Student: The target is a bacterial phosphocarrier protein: MESRVSFLSTKMLTKEVTIINKLGLHARASAKLTRLANQFQSEVWLTRNGRKVNAKSIMGVMTLAANKGSIIEIEVAGIDEFEALQALTTLINDHFGEGE

The starting design is a 94-residue minibinder: DAARRARRRLRRILERVIESDPRLRRQAEEVEELALVVIDDIRSGREEFGGGRASPEDEEFLRELMRDGFRETDIPESFEREFLRVLLEYLREQ

In silico complex, binder last:
């Protein structure tokens, strides 16, 4: 699925993830996500409840206000899009390294 | 209470930013929203921020966070310092 989408250069790679850490996208989790997204050349966008923000912007990510249980759509497009999506998904599923 | 006082102080700074340059209204509203989320995080994440007394690490994290946010704007550094002062004082009071 993801590799097929990436070969259609005009279409963003997308994935839905659920926020599972206790505190959600609070300040420290948001900073980790933003810093990770900034390591990639790909554009990275996050959408929650129709609100779309740039994942490389701390103001965007913080104001997304995603609590535990929120469903976020990640959209990625660029030369390193697979690596970016995998890294972001791993960070989120690892509770942003918070242990809970 | 402390959070209400902090929010009022931020609002007054925001109004001065807009007065100084009305073109900054949108950016000023964005940084105010960031700062309000920070206030809510401090209130709800009390144990995370050191249980009633902020650590030097919490203060440094807040400084870096606000610098990163204001870096996305054209708002003069003097206003950034004012916003940060309000937030640091609030953090220290918790």

How does it sit on the target?

Tutor: All the structures and outcomes here are computed predictions, not measurements. On the binder's second helix, Glu30, Leu34 and Val37 cover target Met59 and Met62, and Glu33 forms a salt bridge with target Arg51. Asp41 hydrogen-bonds to the backbone of target Ala27, and Glu48 meets target Leu23. On the third helix, Phe61 lies against target Ala27, Arg28 and Ala31, Leu65 meets target Ile58, and Glu72 hydrogen-bonds to target Ser57 and the Ile58 backbone. Asp58 and Glu64 pair with target Arg28 and Arg35, respectively.

Student: Binder Asp41 rests against target His26 and Ala27. By your best estimate, does D41E strengthen, weaken or preserve binding?

Tutor: It strengthens it, by this estimate, so the mutant becomes the parent sequence, the one further changes are made on. Glu41 keeps the backbone hydrogen bond and the contact with target His26, while binder Val31 gains target Met59. The helix may settle differently, but the contacts offer no clear explanation.

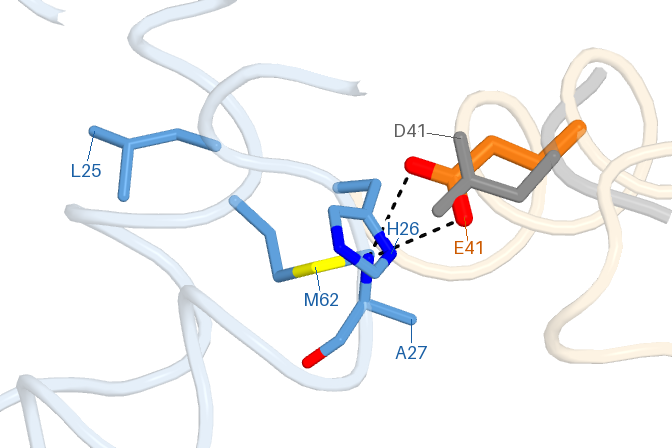
D41E beside target Leu25, His26, Ala27 and Met62, with the old side chain gray, the new one orange and target residues blue. In every panel, a dashed line is a polar contact in that particular model; only those that persist from model to model count as bonds in the text.

Student: Binder Leu34 touches target Met59 and Met62. Would you expect L34F to help engagement?

Tutor: Yes, it should help, and the change joins the parent sequence. Phe34 keeps both methionines and reaches target Ile58, although binder Glu30 and Val37 loosen their contacts. The larger ring probably covers this hydrophobic patch more fully.

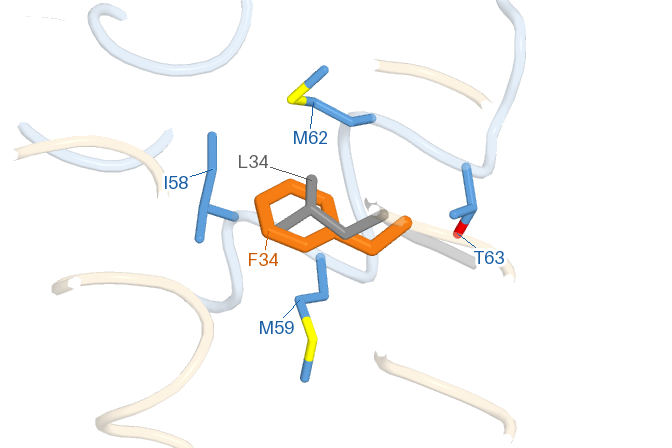
L34F with target Ile58, Met59, Met62 and Thr63.

Student: Arg85, on the binder's fourth helix, has no lasting contact with the target. Does R85E favour or disfavour binding?

Tutor: It is predicted to do neither, so the parent sequence stays. Glu85 is also clear of the target, which likely explains why reversing the charge matters so little.

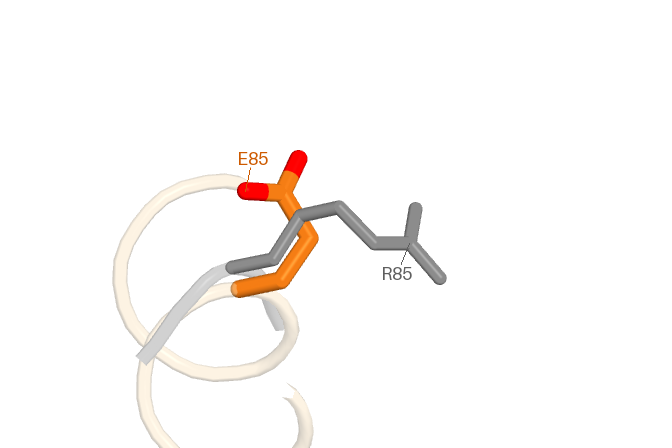
R85E, with no target residue near enough to draw.

Student: Binder Glu48 now lies along target His26, Ala27 and Arg28, hydrogen-bonding with the histidine and the arginine. What happens with E48R?

Tutor: Predicted binding stays level, and the change is not kept. The binder shifts, and Arg48 finds no steady partner. The glutamate's contacts appear dispensable.

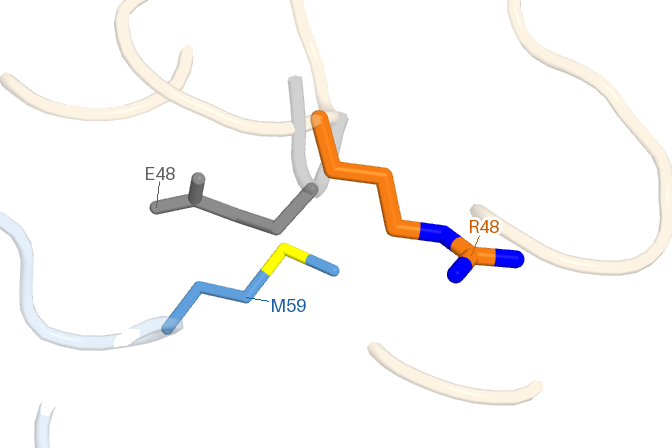
E48R near target Met59, with the old binder laid onto the new pose.

Student: Binder Glu30 grazes target Met59, Glu47 grazes target Leu23, and Leu65 sits against target Ile58 and Met62. What is your estimate for E30N, E47Q and L65P together?

Tutor: They weaken binding greatly, by this estimate, and are dropped. The mutant cannot be placed reliably on the target. Proline may disrupt the third helix while removing a hydrophobic contact, but none of the changes is isolated.

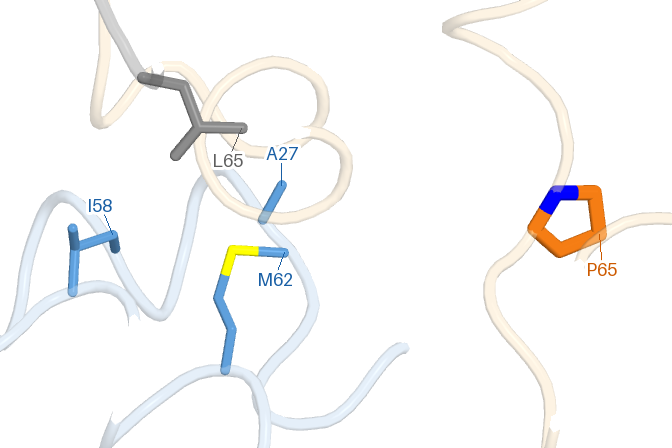
L65P with target Ala27, Ile58 and Met62, the mutant laid onto the earlier pose.

Student: Glu57, on the binder's third helix, only brushes target Arg28. Would you expect E57D to help?

Tutor: No, predicted engagement seems unaffected, and the parent sequence stands. Aspartate offers the same charge and the same marginal contact, so presumably little changes for the target.

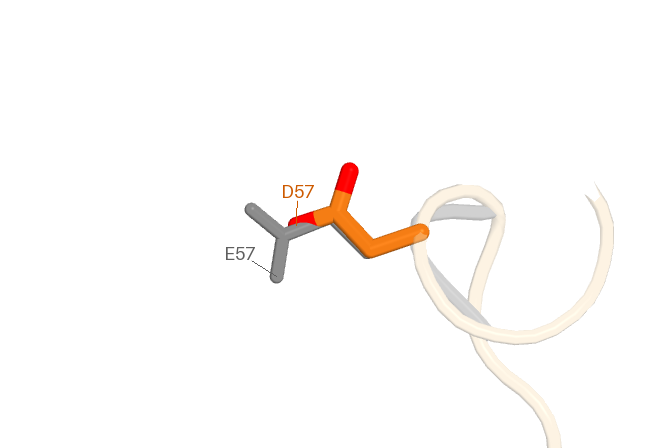
E57D, with no target residue within drawing distance.

Student: Binder Phe34 covers target Ile58, Met59 and Met62, Val37 skims target Met62 and Thr63, and Glu72 hydrogen-bonds to target Ser57 and Ile58. Does combining F34M, V37Q and E72F favour or disfavour binding?

Tutor: It strongly disfavours predicted binding and is set aside. No dependable bound arrangement emerges. Losing the ring at 34 or the carboxylate at 72 could each be costly, but their effects cannot be separated from each other or from V37Q.

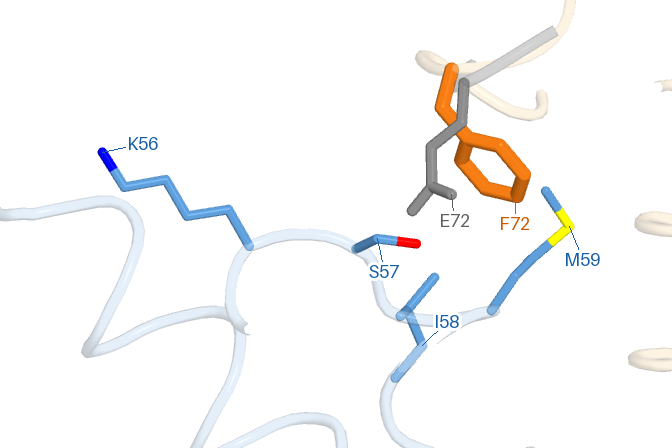
E72F with target Lys56, Ser57, Ile58 and Met59, the mutant laid onto the earlier pose.

Student: What happens when the binder carries F34I alone, replacing the ring over target Ile58, Met59 and Met62?

Tutor: Predicted binding deteriorates sharply, so Phe34 stays. Ile34 only grazes target Ile58, and the binder shifts. Val31 loses target Met59, and Glu33 loses target Arg51 and Thr63. Hydrophobicity alone seems insufficient, as the shorter, branched side chain probably cannot span the patch.

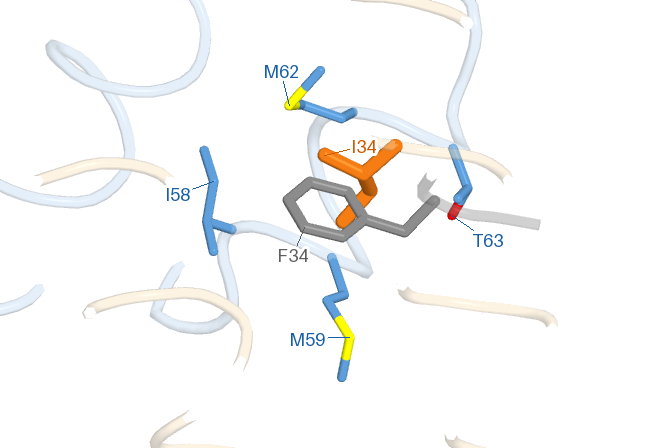
F34I with target Ile58, Met59, Met62 and Thr63.

Student: Binder Val37 lightly touches target Met62 and Thr63. Does V37F strengthen, weaken or preserve binding?

Tutor: It preserves it, by this estimate, and is not carried forward. Phe37 rests on target Thr63 and Ala65. There seems to be room for a ring at this edge of the patch, but little reward.

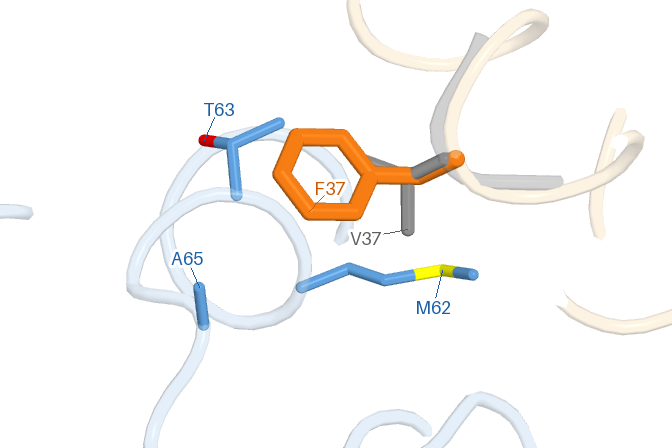
V37F with target Met62, Thr63 and Ala65.

Student: Would you expect F34D to help, at the binder position facing target Ile58, Met59 and Met62?

Tutor: No, it should hinder engagement severely, and the parent sequence stays. The binder adopts a different pose, with Asp34 touching target Ala31 and forming a salt bridge with target Arg28. Burying a charge against the hydrophobic patch is probably too costly, and the new salt bridge does not compensate.

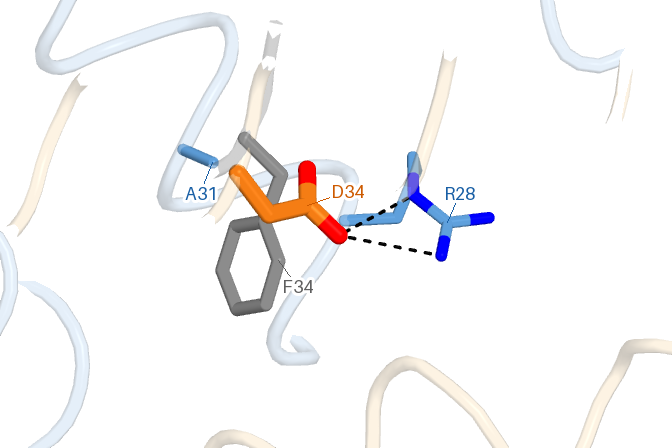
F34D with target Arg28 and Ala31, the old binder laid onto the new pose.

Student: Binder Glu30 brushes target Met59, Phe34 covers the hydrophobic patch, and Glu41 meets target His26 and hydrogen-bonds to the Ala27 backbone. Do E30F, F34M and E41L together favour or disfavour binding?

Tutor: They are predicted to disfavour it heavily and are discarded. Where the mutant would sit is uncertain. Leucine's side chain cannot make that hydrogen bond, and methionine lacks the ring's broad face. Both are plausible causes, though neither is isolated.

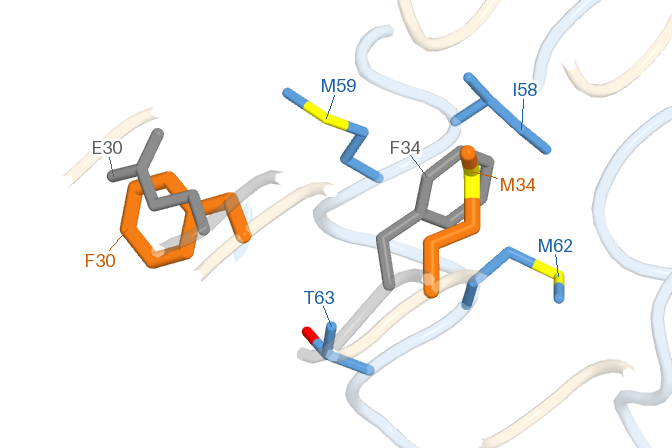
F34M and E30F with target Ile58, Met59, Met62 and Thr63.

Student: Binder Glu47 skims target Leu23, Asp68 skims target Ile58, and Glu72 holds target Ser57, Ile58 and Met59. What happens with E47P, D68T and E72D?

Tutor: Modelled binding deteriorates greatly, so none is kept. Pro47 settles against target Leu23, Thr68 against target Ile58 and Val37 against target Thr63. However, Asp72 has no steady partner, and Phe34 loses target Ile58. Aspartate may be too short for the glutamate's hydrogen bonds, though the other changes could contribute.

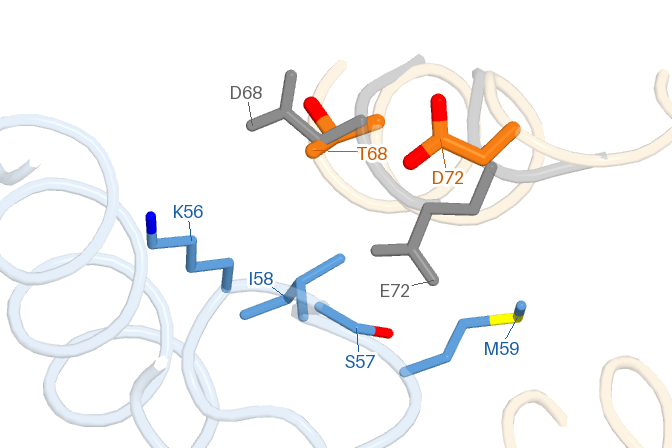
E72D and D68T with target Lys56, Ser57, Ile58 and Met59.

Student: Binder Glu32 has no stable target contact, Glu41 engages target His26 and Ala27, and Phe49 also touches that alanine. What is your estimate for E32Y, E41D and F49E?

Tutor: They strengthen binding, by this estimate, and this mutant becomes the parent sequence. The restored Asp41 keeps the same contacts, including the backbone hydrogen bond, while Tyr32 and Glu49 make no lasting ones. Val37 gains target Met62, and Glu48 trades target His26 for target Leu23 and a salt bridge with target Lys22. The benefit may lie in those indirect adjustments. No single change gets the credit, especially since D41E was predicted to help on its own.

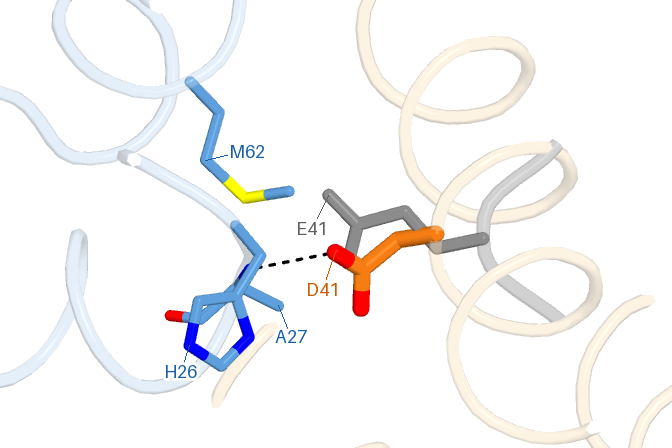
E41D with target His26, Ala27 and Met62.

Student: In this parent sequence, Phe34 lies on target Met59 and Met62. Would you expect F34L to help?

Tutor: No, it should hinder engagement greatly, so Phe34 remains. Leu34 keeps only target Met62, the pose shifts, and Glu48 loses target Leu23. This supports the inference that the ring's breadth helps seat the whole binder.

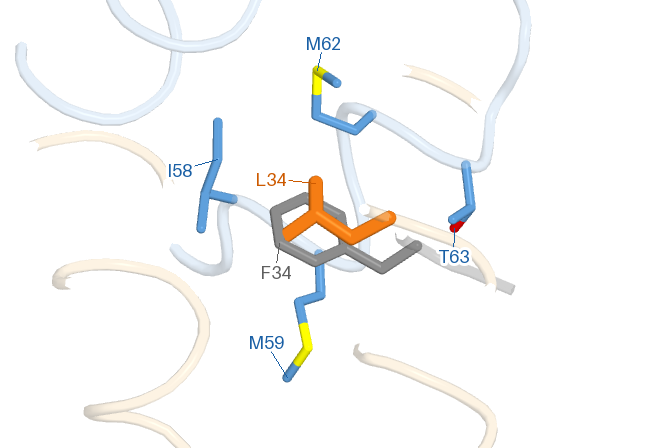
F34L with target Ile58, Met59, Met62 and Thr63.

Student: Binder Glu33 now rests against target Thr63. Does E33K favour or disfavour binding?

Tutor: It does neither in the prediction and is not adopted. Lys33 hardly reaches that threonine, while binder Glu64 and Asp68 gain salt bridges with target Arg35. Those may offset a small loss, or position 33 may simply contribute little.

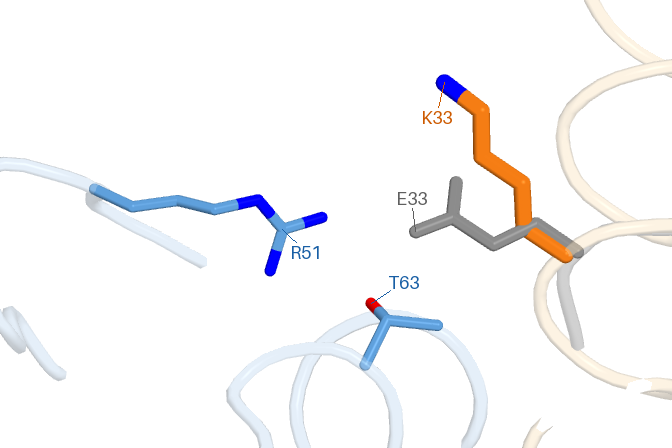
E33K with target Arg51 and Thr63.

Student: Binder Phe61 lies across target Ala27, Arg28 and Ala31. What happens with F61H?

Tutor: Predicted binding deteriorates sharply, and Phe61 is retained. His61 makes no stable contact, the binder shifts, and Glu48 loses target Leu23. The two alanines and the arginine's hydrocarbon stem probably suit a nonpolar ring better than a smaller, polar one.

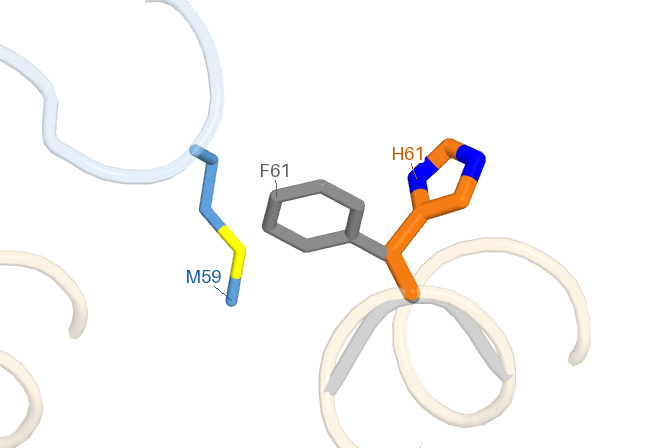
F61H near target Met59, with the old binder laid onto the new pose.

Student: Binder Glu48 touches target Leu23 and pairs with target Lys22. Does E48Q strengthen, weaken or preserve binding?

Tutor: It preserves it, by this estimate, leaving the parent sequence unchanged. Gln48 has no steady partner, and Asp41 sits less closely against target Ala27. Meanwhile Glu30 gains target Met59, and Arg46 gains target Leu23 and a backbone hydrogen bond with target His26. As with E48R, the glutamate seems replaceable.

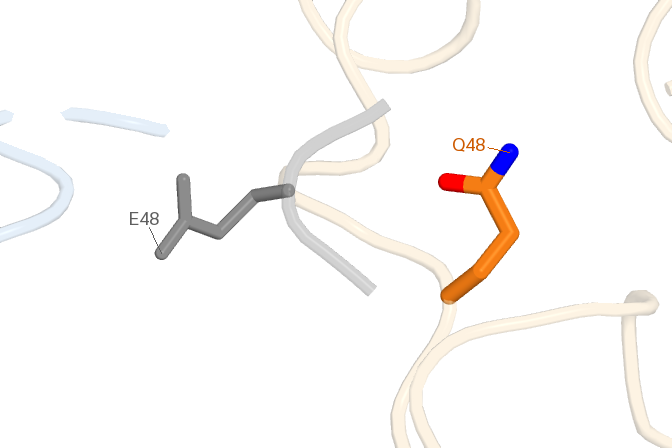
E48Q, with the old binder laid onto the new pose and no target residue near enough to draw.

Student: Binder Val37 meets target Met62 and Thr63, Glu48 meets target Lys22 and Leu23, and Asp68 grazes target Ile58. Would you expect V37L, E48Y and D68W to help?

Tutor: No, they should hinder engagement severely, and they are dropped. In a different pose, Leu37 meets target Ala31, Arg35 and Ile58, Tyr48 meets target Met59, and Trp68 meets target Leu25, His26, Met62 and Ala65. The added bulk may not fit the earlier arrangement, but no one change can be blamed.

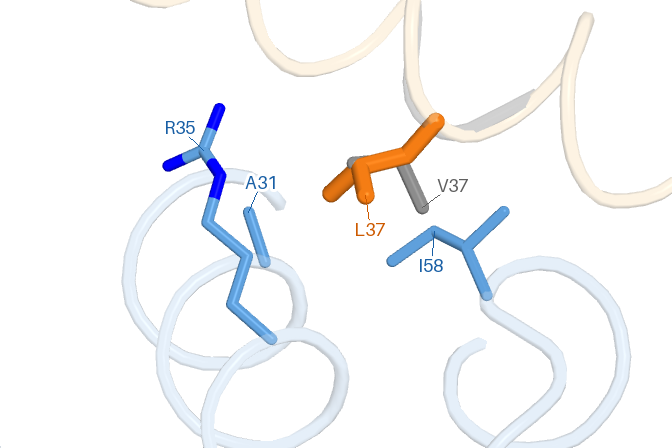
V37L with target Ala31, Arg35 and Ile58, the old binder laid onto the new pose.

Student: Which design comes out best overall?

Tutor: The one carrying E32Y, L34F and F49E relative to the start, which is predicted to bind far better and has a confidently modelled interface: DAARRARRRLRRILERVIESDPRLRRQAEEVYEFALVVIDDIRSGREEEGGGRASPEDEEFLRELMRDGFRETDIPESFEREFLRVLLEYLREQ

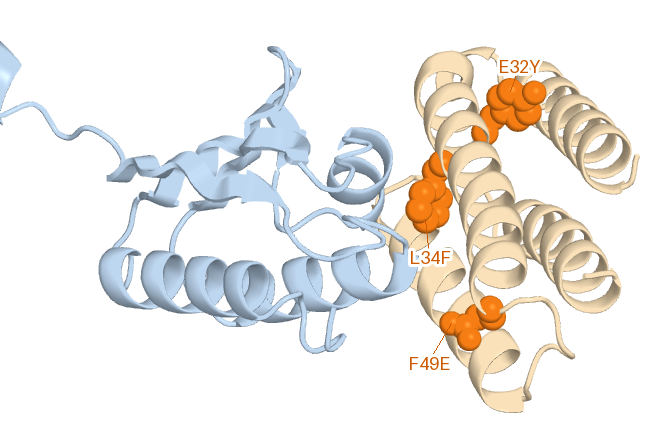
The whole final complex, with the target pale blue, the binder pale orange and side chains that differ from the start as orange spheres.

Student: So what does this target want from a binder?

Tutor: The predictions favour two nonpolar aromatic rings, Phe34 over target Met59 and Met62, and Phe61 over target Ala27, Arg28 and Ala31. Binder Val31, Val37 and Leu65 extend the hydrophobic cover. The favoured designs also have two acidic side chains that hydrogen-bond to the target's backbone: aspartate or glutamate at 41 for target Ala27, and glutamate at 72 for target Ile58, along with target Ser57. The need for those acids and for Leu65 is less certain, because they are lost only in combined mutants. Positions 33, 37, 48, 57 and 85 tolerate the single changes tried, without gain. The predictions argue against smaller or charged residues at 34, histidine at 61 and, more tentatively, proline within the third helix, a shorter acid at 72 or several bulkier interface residues at once.